# A nanobody against halobacterial riboflavin synthase

The surface covered by this nanobody lay on riboflavin synthase from Halobacteria. It comprised a helix near the C terminus, the tail that followed it, and a neighbouring loop. Nothing was measured at the bench: every structure and outcome described here was computed.

Target sequence: MFTGIVEATGEVVSIEDADEGRRIEVAAPFSADLEGGQSVAISGACLTVEAFDAERFELFLSEETLERTYLDSIAVGDAVNLERALPADGRFDGHFVQGHVDGVGEVTHVEQVGDDWYFGFSLPDSLARYVVEKGSIAVDGISLTVADLRADEFTVAVIPATYDRTTLSEKSIGDPVHLEVDVVAKYVERLTEGYR

Starting nanobody: EVQLQASGGGLVQAGGSLRLSCAASGSDFNSYVMAWYRQSPGKERELVAKSFLFLTHYADSVKGRFTISNDAAKNTVDLQMNSLKPEDTAVYYCNADNLNVPPDSGGEGDVWGQGTQVTVSS

The target's helix presented nonpolar and aromatic side chains (V183, V184, Y187, L191) beside charged ones (K186, E189, R190, E193). Its tail carried Y195 and R196, and its loop F96, Q98 and H100. In the starting model, the binder's CDR2 loop covered the nonpolar part, while CDR3 met the charges. Each candidate carried two swaps in the binder and was compared with the reference, the best design up to that point.

## 1. Positions 53 and 103

I judged L to I at position 53, with P to V at position 103, about neutral for predicted binding. In CDR2, isoleucine lay against target F96 as its isomer leucine had. In CDR3, valine kept proline's contacts with target E189 and R190 and added E193, while binder L99 lost its contact with target Y187. The starting design remained the reference.

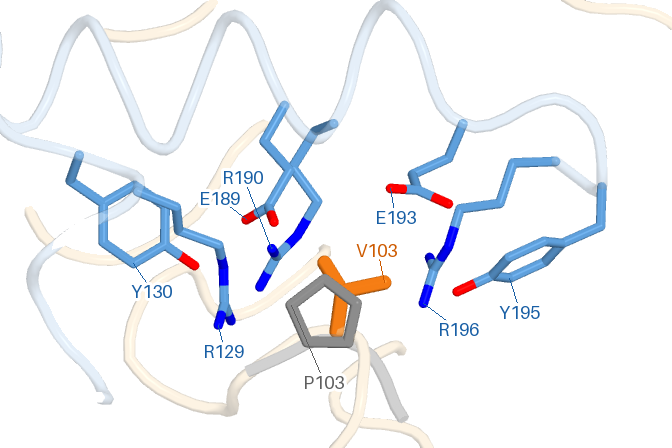
P to V at position 103, with the old side chain in gray, the new in orange, and target residues, including E189, R190 and E193, in blue. Only one of the repeated predictions is pictured each time, with dashes for its possible hydrogen bonds; the text follows the consensus of the predictions, so the two can differ.

## 2. Positions 31 and 103

Modelling S to T at position 31, with P to Y at position 103, suggested poorer binding. S31 in CDR1 had only grazed target Q98, whereas binder P103 had rested on target E189 and R190. The candidate could not be placed reliably on the target. A tyrosine ring may have been too bulky beside the helix, but no dependable contacts were available to test that idea.

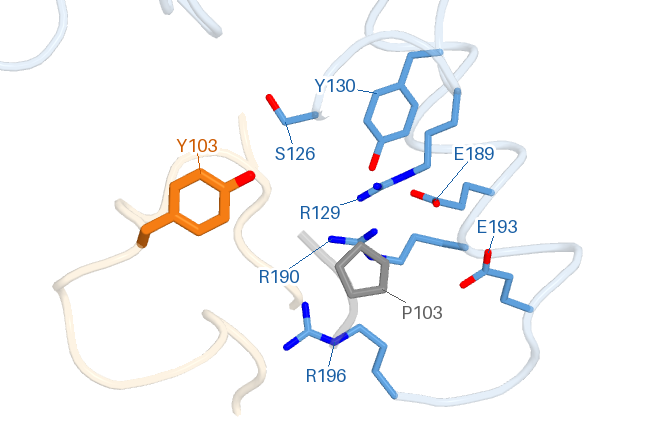
P to Y at position 103, laid onto the reference pose near target E189, R190 and E193.

## 3. Positions 53 and 103

The candidate with L to Q at position 53 and P to V at position 103 came out roughly level in predicted affinity. Polar glutamine only brushed target M1 and F96, loosening the contact leucine had made with that ring. Valine covered target E189 and R190 as proline had. Since this candidate and the first differed only at position 53 and fared alike, close packing there seemed dispensable. Neither swap was kept.

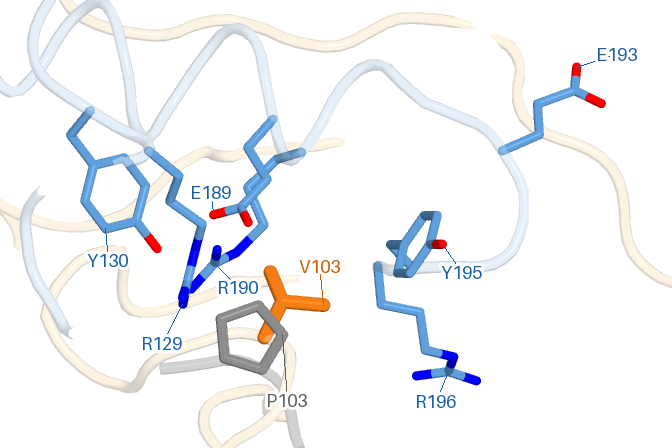
P to V at position 103, beside target E189, R190 and E193.

## 4. Positions 50 and 53

The pairing of K to W at position 50 and L to A at position 53 underperformed the reference in predicted binding. In CDR2, K50 had lain at the fringe of target Y187, R190 and L191, and binder L53 against target F96. No trustworthy pose emerged. Crowding by the rigid indole and loss of nonpolar surface with alanine were both plausible causes.

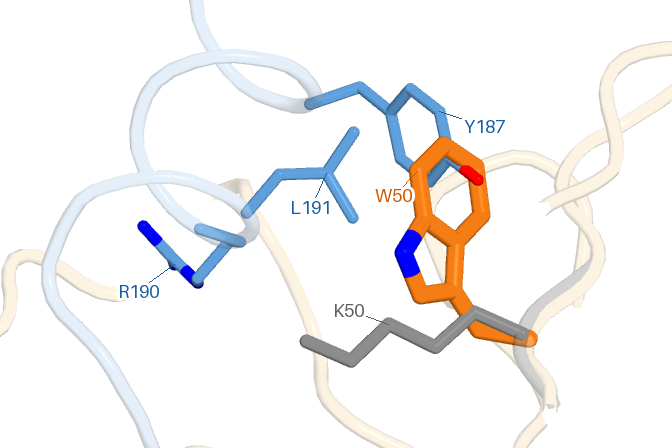
K to W at position 50, laid onto the reference pose near target Y187, R190 and L191.

## 5. Positions 33 and 110

I counted V to L at position 33, with D to L at position 110, a winner for predicted binding. The longer side chain at 33, in CDR1, stayed on target Y187 and also reached R190. In CDR3, aspartate had scarcely met target R196, whereas leucine settled against it. Elsewhere, binder D97 gained packing against target R190, and binder L99 lost target Y187.

Arginine offers a hydrocarbon stem as well as a charge, which may explain why leucines suited these sites. Their separate contributions were unknown, and both passed into the new reference.

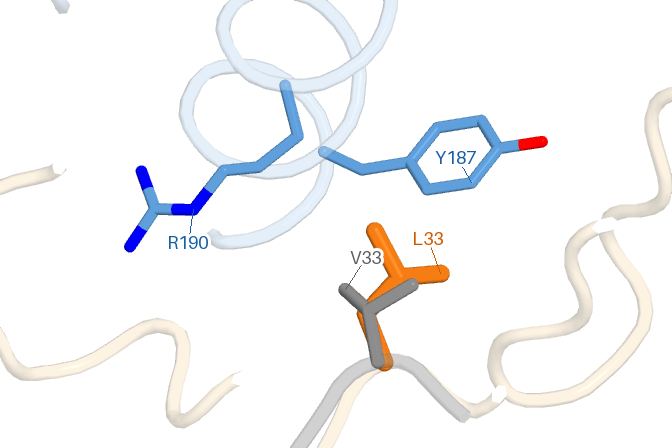
V to L at position 33, beside target Y187 and R190.

## 6. Positions 53 and 56

The calculation for L to R at position 53, with T to V at position 56, pointed to much poorer binding. Both lay in CDR2, where leucine had covered target F96 and threonine had skimmed target Y187. The candidate's placement was too uncertain to yield contacts. A full charge beside the nonpolar patch may have been harder to accommodate than neutral glutamine, though the missing hydroxyl at 56 could also have mattered.

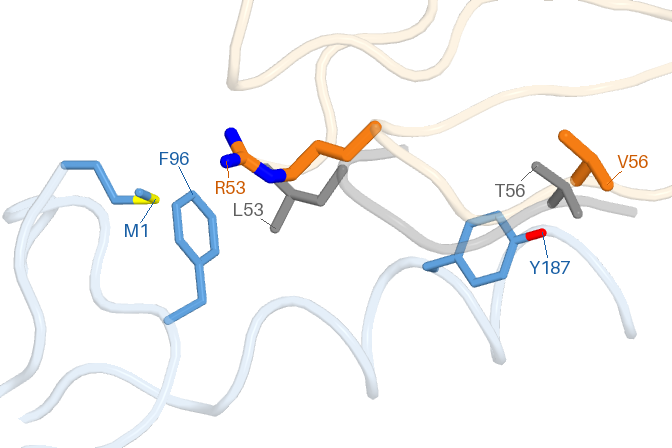
L to R at position 53 and T to V at position 56, with target M1, F96 and Y187.

## 7. Positions 52 and 99

F to N at position 52, with L to V at position 99, brought a large loss of predicted affinity. F52 in CDR2 had lain on target V183 and Y187, and L99 in CDR3 on target V183, K186 and R190. The model found no convincing arrangement for the new complex. Both swaps removed nonpolar bulk from the same stretch of interface, probably leaving the helix poorly covered.

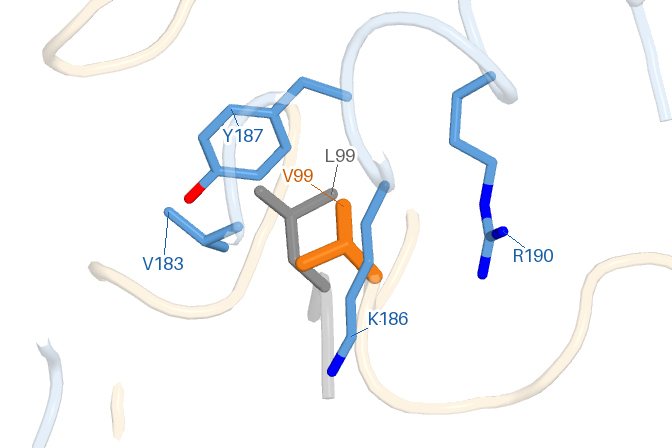
L to V at position 99, among target V183, K186, Y187 and R190.

## 8. Positions 54 and 103

With F to W at position 54 and P to V at position 103, the candidate outperformed the reference in predicted binding. Tryptophan in CDR2 met target F96 as phenylalanine had, but with a broader ring. Valine retained target E189 and R190 and extended to E193 and R196.

Valine had appeared in two neutral candidates, which hinted at a role for tryptophan. Those candidates had other partner swaps and an earlier background, however, so the credit stayed with the pair. Both were carried forward.

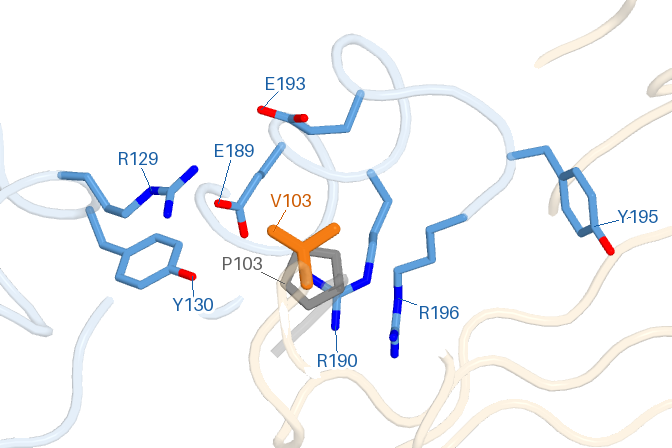
P to V at position 103, with target E189, R190, E193 and R196.

## 9. Positions 30 and 50

I rated N to Q at position 30, with K to E at position 50, a heavy loser for predicted binding. In CDR1, asparagine's faint contacts with target M1 and Q98 gave way to glutamine packing on target M1 and F96. Binder K50 had by now formed a hydrogen bond to the backbone of target R190. Glutamate instead bonded to target Y187 and made a salt bridge with R196.

Meanwhile, binder H57 lost target L191, and binder V103 and E108 lost their packing and backbone hydrogen bond, respectively, with target R196. The new salt bridge may have drawn that arginine away from better partners.

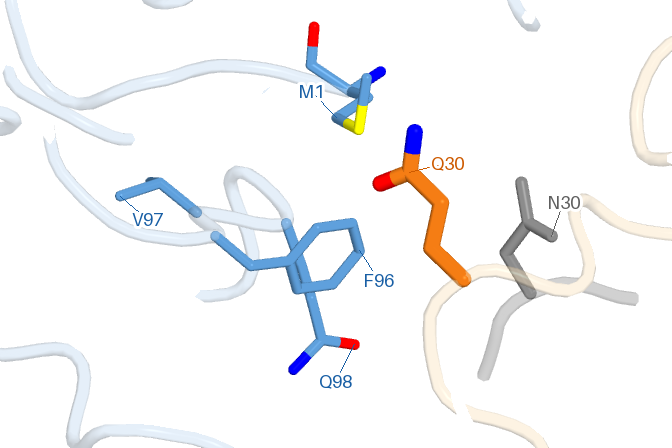
N to Q at position 30, near target M1, F96 and Q98.

## 10. Positions 56 and 99

Modelling T to S at position 56, with L to I at position 99, suggested better binding. Serine remained as marginal to target Y187 as threonine had been. Isoleucine preserved the packing on target V183, K186 and R190 and added a backbone hydrogen bond to R190. Binder D97 lost its packing on that arginine but kept its salt bridge.

Isoleucine branches nearer the backbone without giving up leucine's bulk, and may have steadied CDR3, though neither swap was tested alone. Both entered the reference.

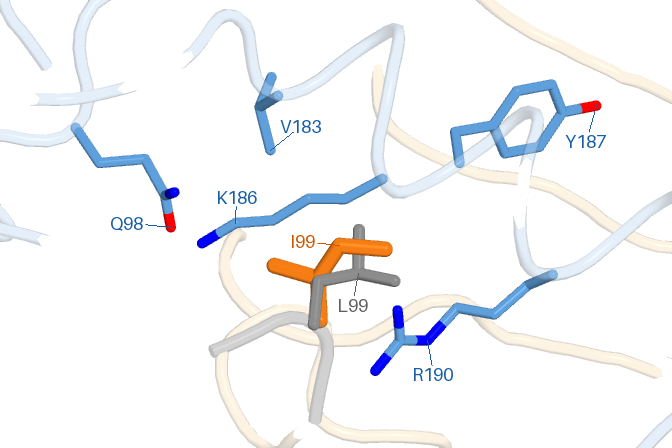
L to I at position 99, beside target V183, K186 and R190.

## 11. Positions 50 and 52

K to H at position 50, with F to Y at position 52, gave a loss of predicted affinity. Histidine traded lysine's bond to the backbone of target R190 for a hydrogen bond to Y187 and packing on Y187 and L191. Tyrosine kept phenylalanine's partners, target V183 and Y187. Binder L55 lost target V184, and binder I99 its backbone bond to target R190. As with glutamate at 50, a bond to target Y187 seemed a poor substitute for lysine's reach, although the second swap clouded the comparison.

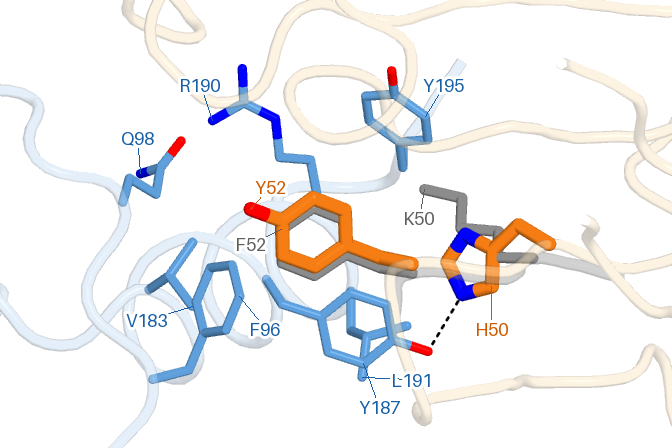
K to H at position 50 and F to Y at position 52, with target V183, Y187, R190 and L191.

## 12. Positions 31 and 58

The combination of S to I at position 31 and Y to P at position 58 fell far below the reference in predicted binding. Isoleucine turned serine's glancing contact with target Q98 into packing on F96 and Q98, and binder K50 gained target L191. Position 58, in CDR2, made no lasting contact before or after. These contacts did not explain the loss. Proline, which lacks an amide hydrogen, may have disturbed the binder's own strand.

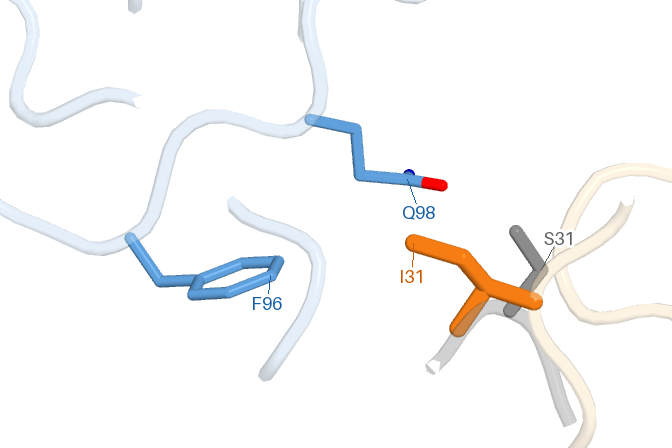
S to I at position 31, beside target F96 and Q98.

## 13. Positions 98 and 107

I judged N to L at position 98, with G to L at position 107, a loser by a wide margin for predicted binding. Binder N98 had made a backbone hydrogen bond to target R190, and binder G107 had lightly touched target R196. The candidate had no reliable pose. Leucine could in principle make the same backbone bond, so a change in the shape of CDR3 was a plausible cause: asparagine and glycine both allow turns that leucine disfavors.

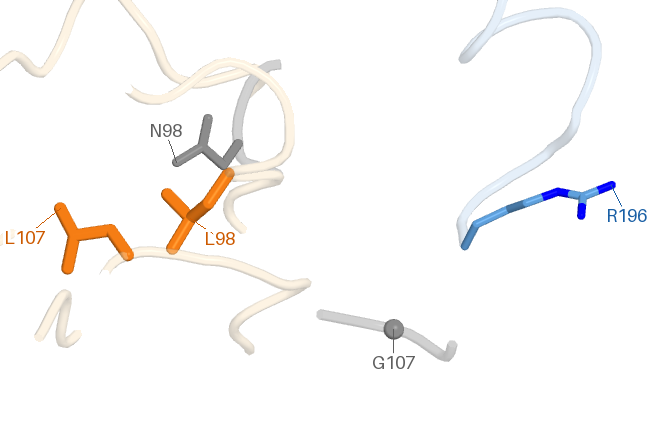
N to L at position 98 and G to L at position 107, laid onto the reference pose near target R196.

## 14. Positions 97 and 110

The calculation for D to N at position 97, with L to G at position 110, indicated poorer binding. Removing the charge at 97 reduced a salt bridge with target R190 to a faint touch, and glycine gave up leucine's contact with target R196. Binder Y37 also lost target Y195, and binder V103 lost target E189. CDR3 had loosened its hold on both arginines at once, which probably accounted for the decline.

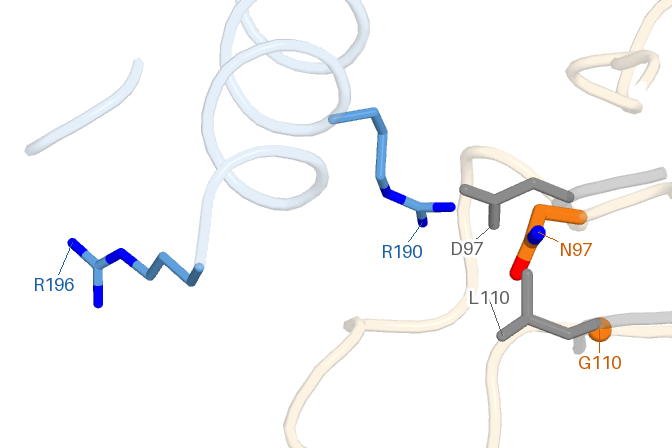
D to N at position 97 and L to G at position 110, with target R190 and R196.

## 15. Positions 100 and 107

N to Y at position 100, with G to S at position 107, produced a large drop in predicted affinity. Binder N100 had hydrogen-bonded to target Q98 and K186 while resting on target H100. Tyrosine bonded to and lay against target Q98 and H100 but abandoned K186. Serine lost glycine's slight contact with target R196.

Binder N30 and P102 gained backbone hydrogen bonds to target Q98 and R196, respectively, while binder I99 lost target V183. The weaker hold on the helix, or the loss of glycine's flexibility, may have outweighed the new bonds.

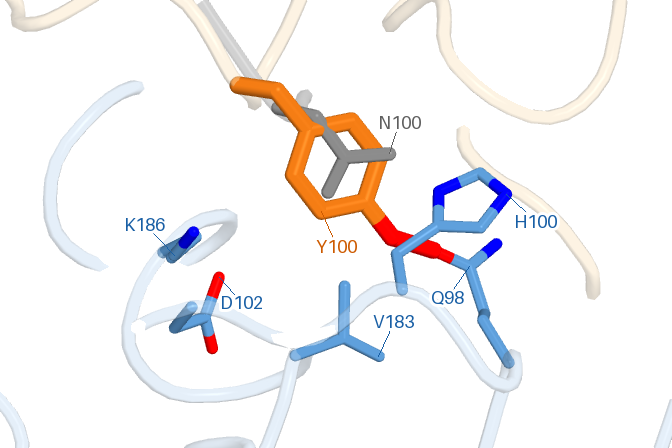
N to Y at position 100, near target Q98, H100, V183 and K186.

## The final design and what the target favored

Candidate 10 was the best overall, with far better predicted binding than the start, although its modelled interface was only moderately certain. It carried L33 and L110 from candidate 5, W54 and V103 from candidate 8, and its own S56 and I99.

Final nanobody: EVQLQASGGGLVQAGGSLRLSCAASGSDFNSYLMAWYRQSPGKERELVAKSFLWLSHYADSVKGRFTISNDAAKNTVDLQMNSLKPEDTAVYYCNADNINVPVDSGGEGLVWGQGTQVTVSS

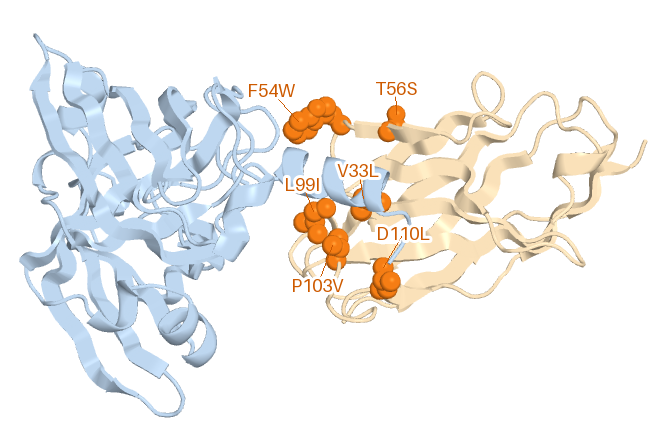
The final complex, with the target in pale blue, the binder in pale orange, and side chains that differ from the start as orange spheres.

The predictions favored substantial nonpolar side chains over the helix and loop. Binder L33, F52, L55 and I99 together covered target V183, V184 and Y187, binder H57 met target L191, and binder W54 spanned target F96 and V184. Position 53 appeared more tolerant, accepting isoleucine or glutamine alongside V103. At the tail, aliphatic V103 and L110 lay against target R196, and the framework aromatics Y37 and W112 against target Y195.

The favored polar contacts centred on target R190, held by a salt bridge from binder D97, backbone hydrogen bonds from binder N98, I99 and V101, and a bond from binder K50 to its main chain. The small amide of binder N100 linked target Q98 and K186.

With the caution that swaps always came in pairs, the predictions argued against replacing K50 or G107, shrinking 52 and 99, or removing the charge at 97 and the side chain at 110. They also disfavored candidates with arginine at 53, proline at 58, or tyrosine at 100 or 103. Extra contacts alone were a poor guide, and the favored designs added nonpolar packing or refined it while keeping the polar network around target R190 intact.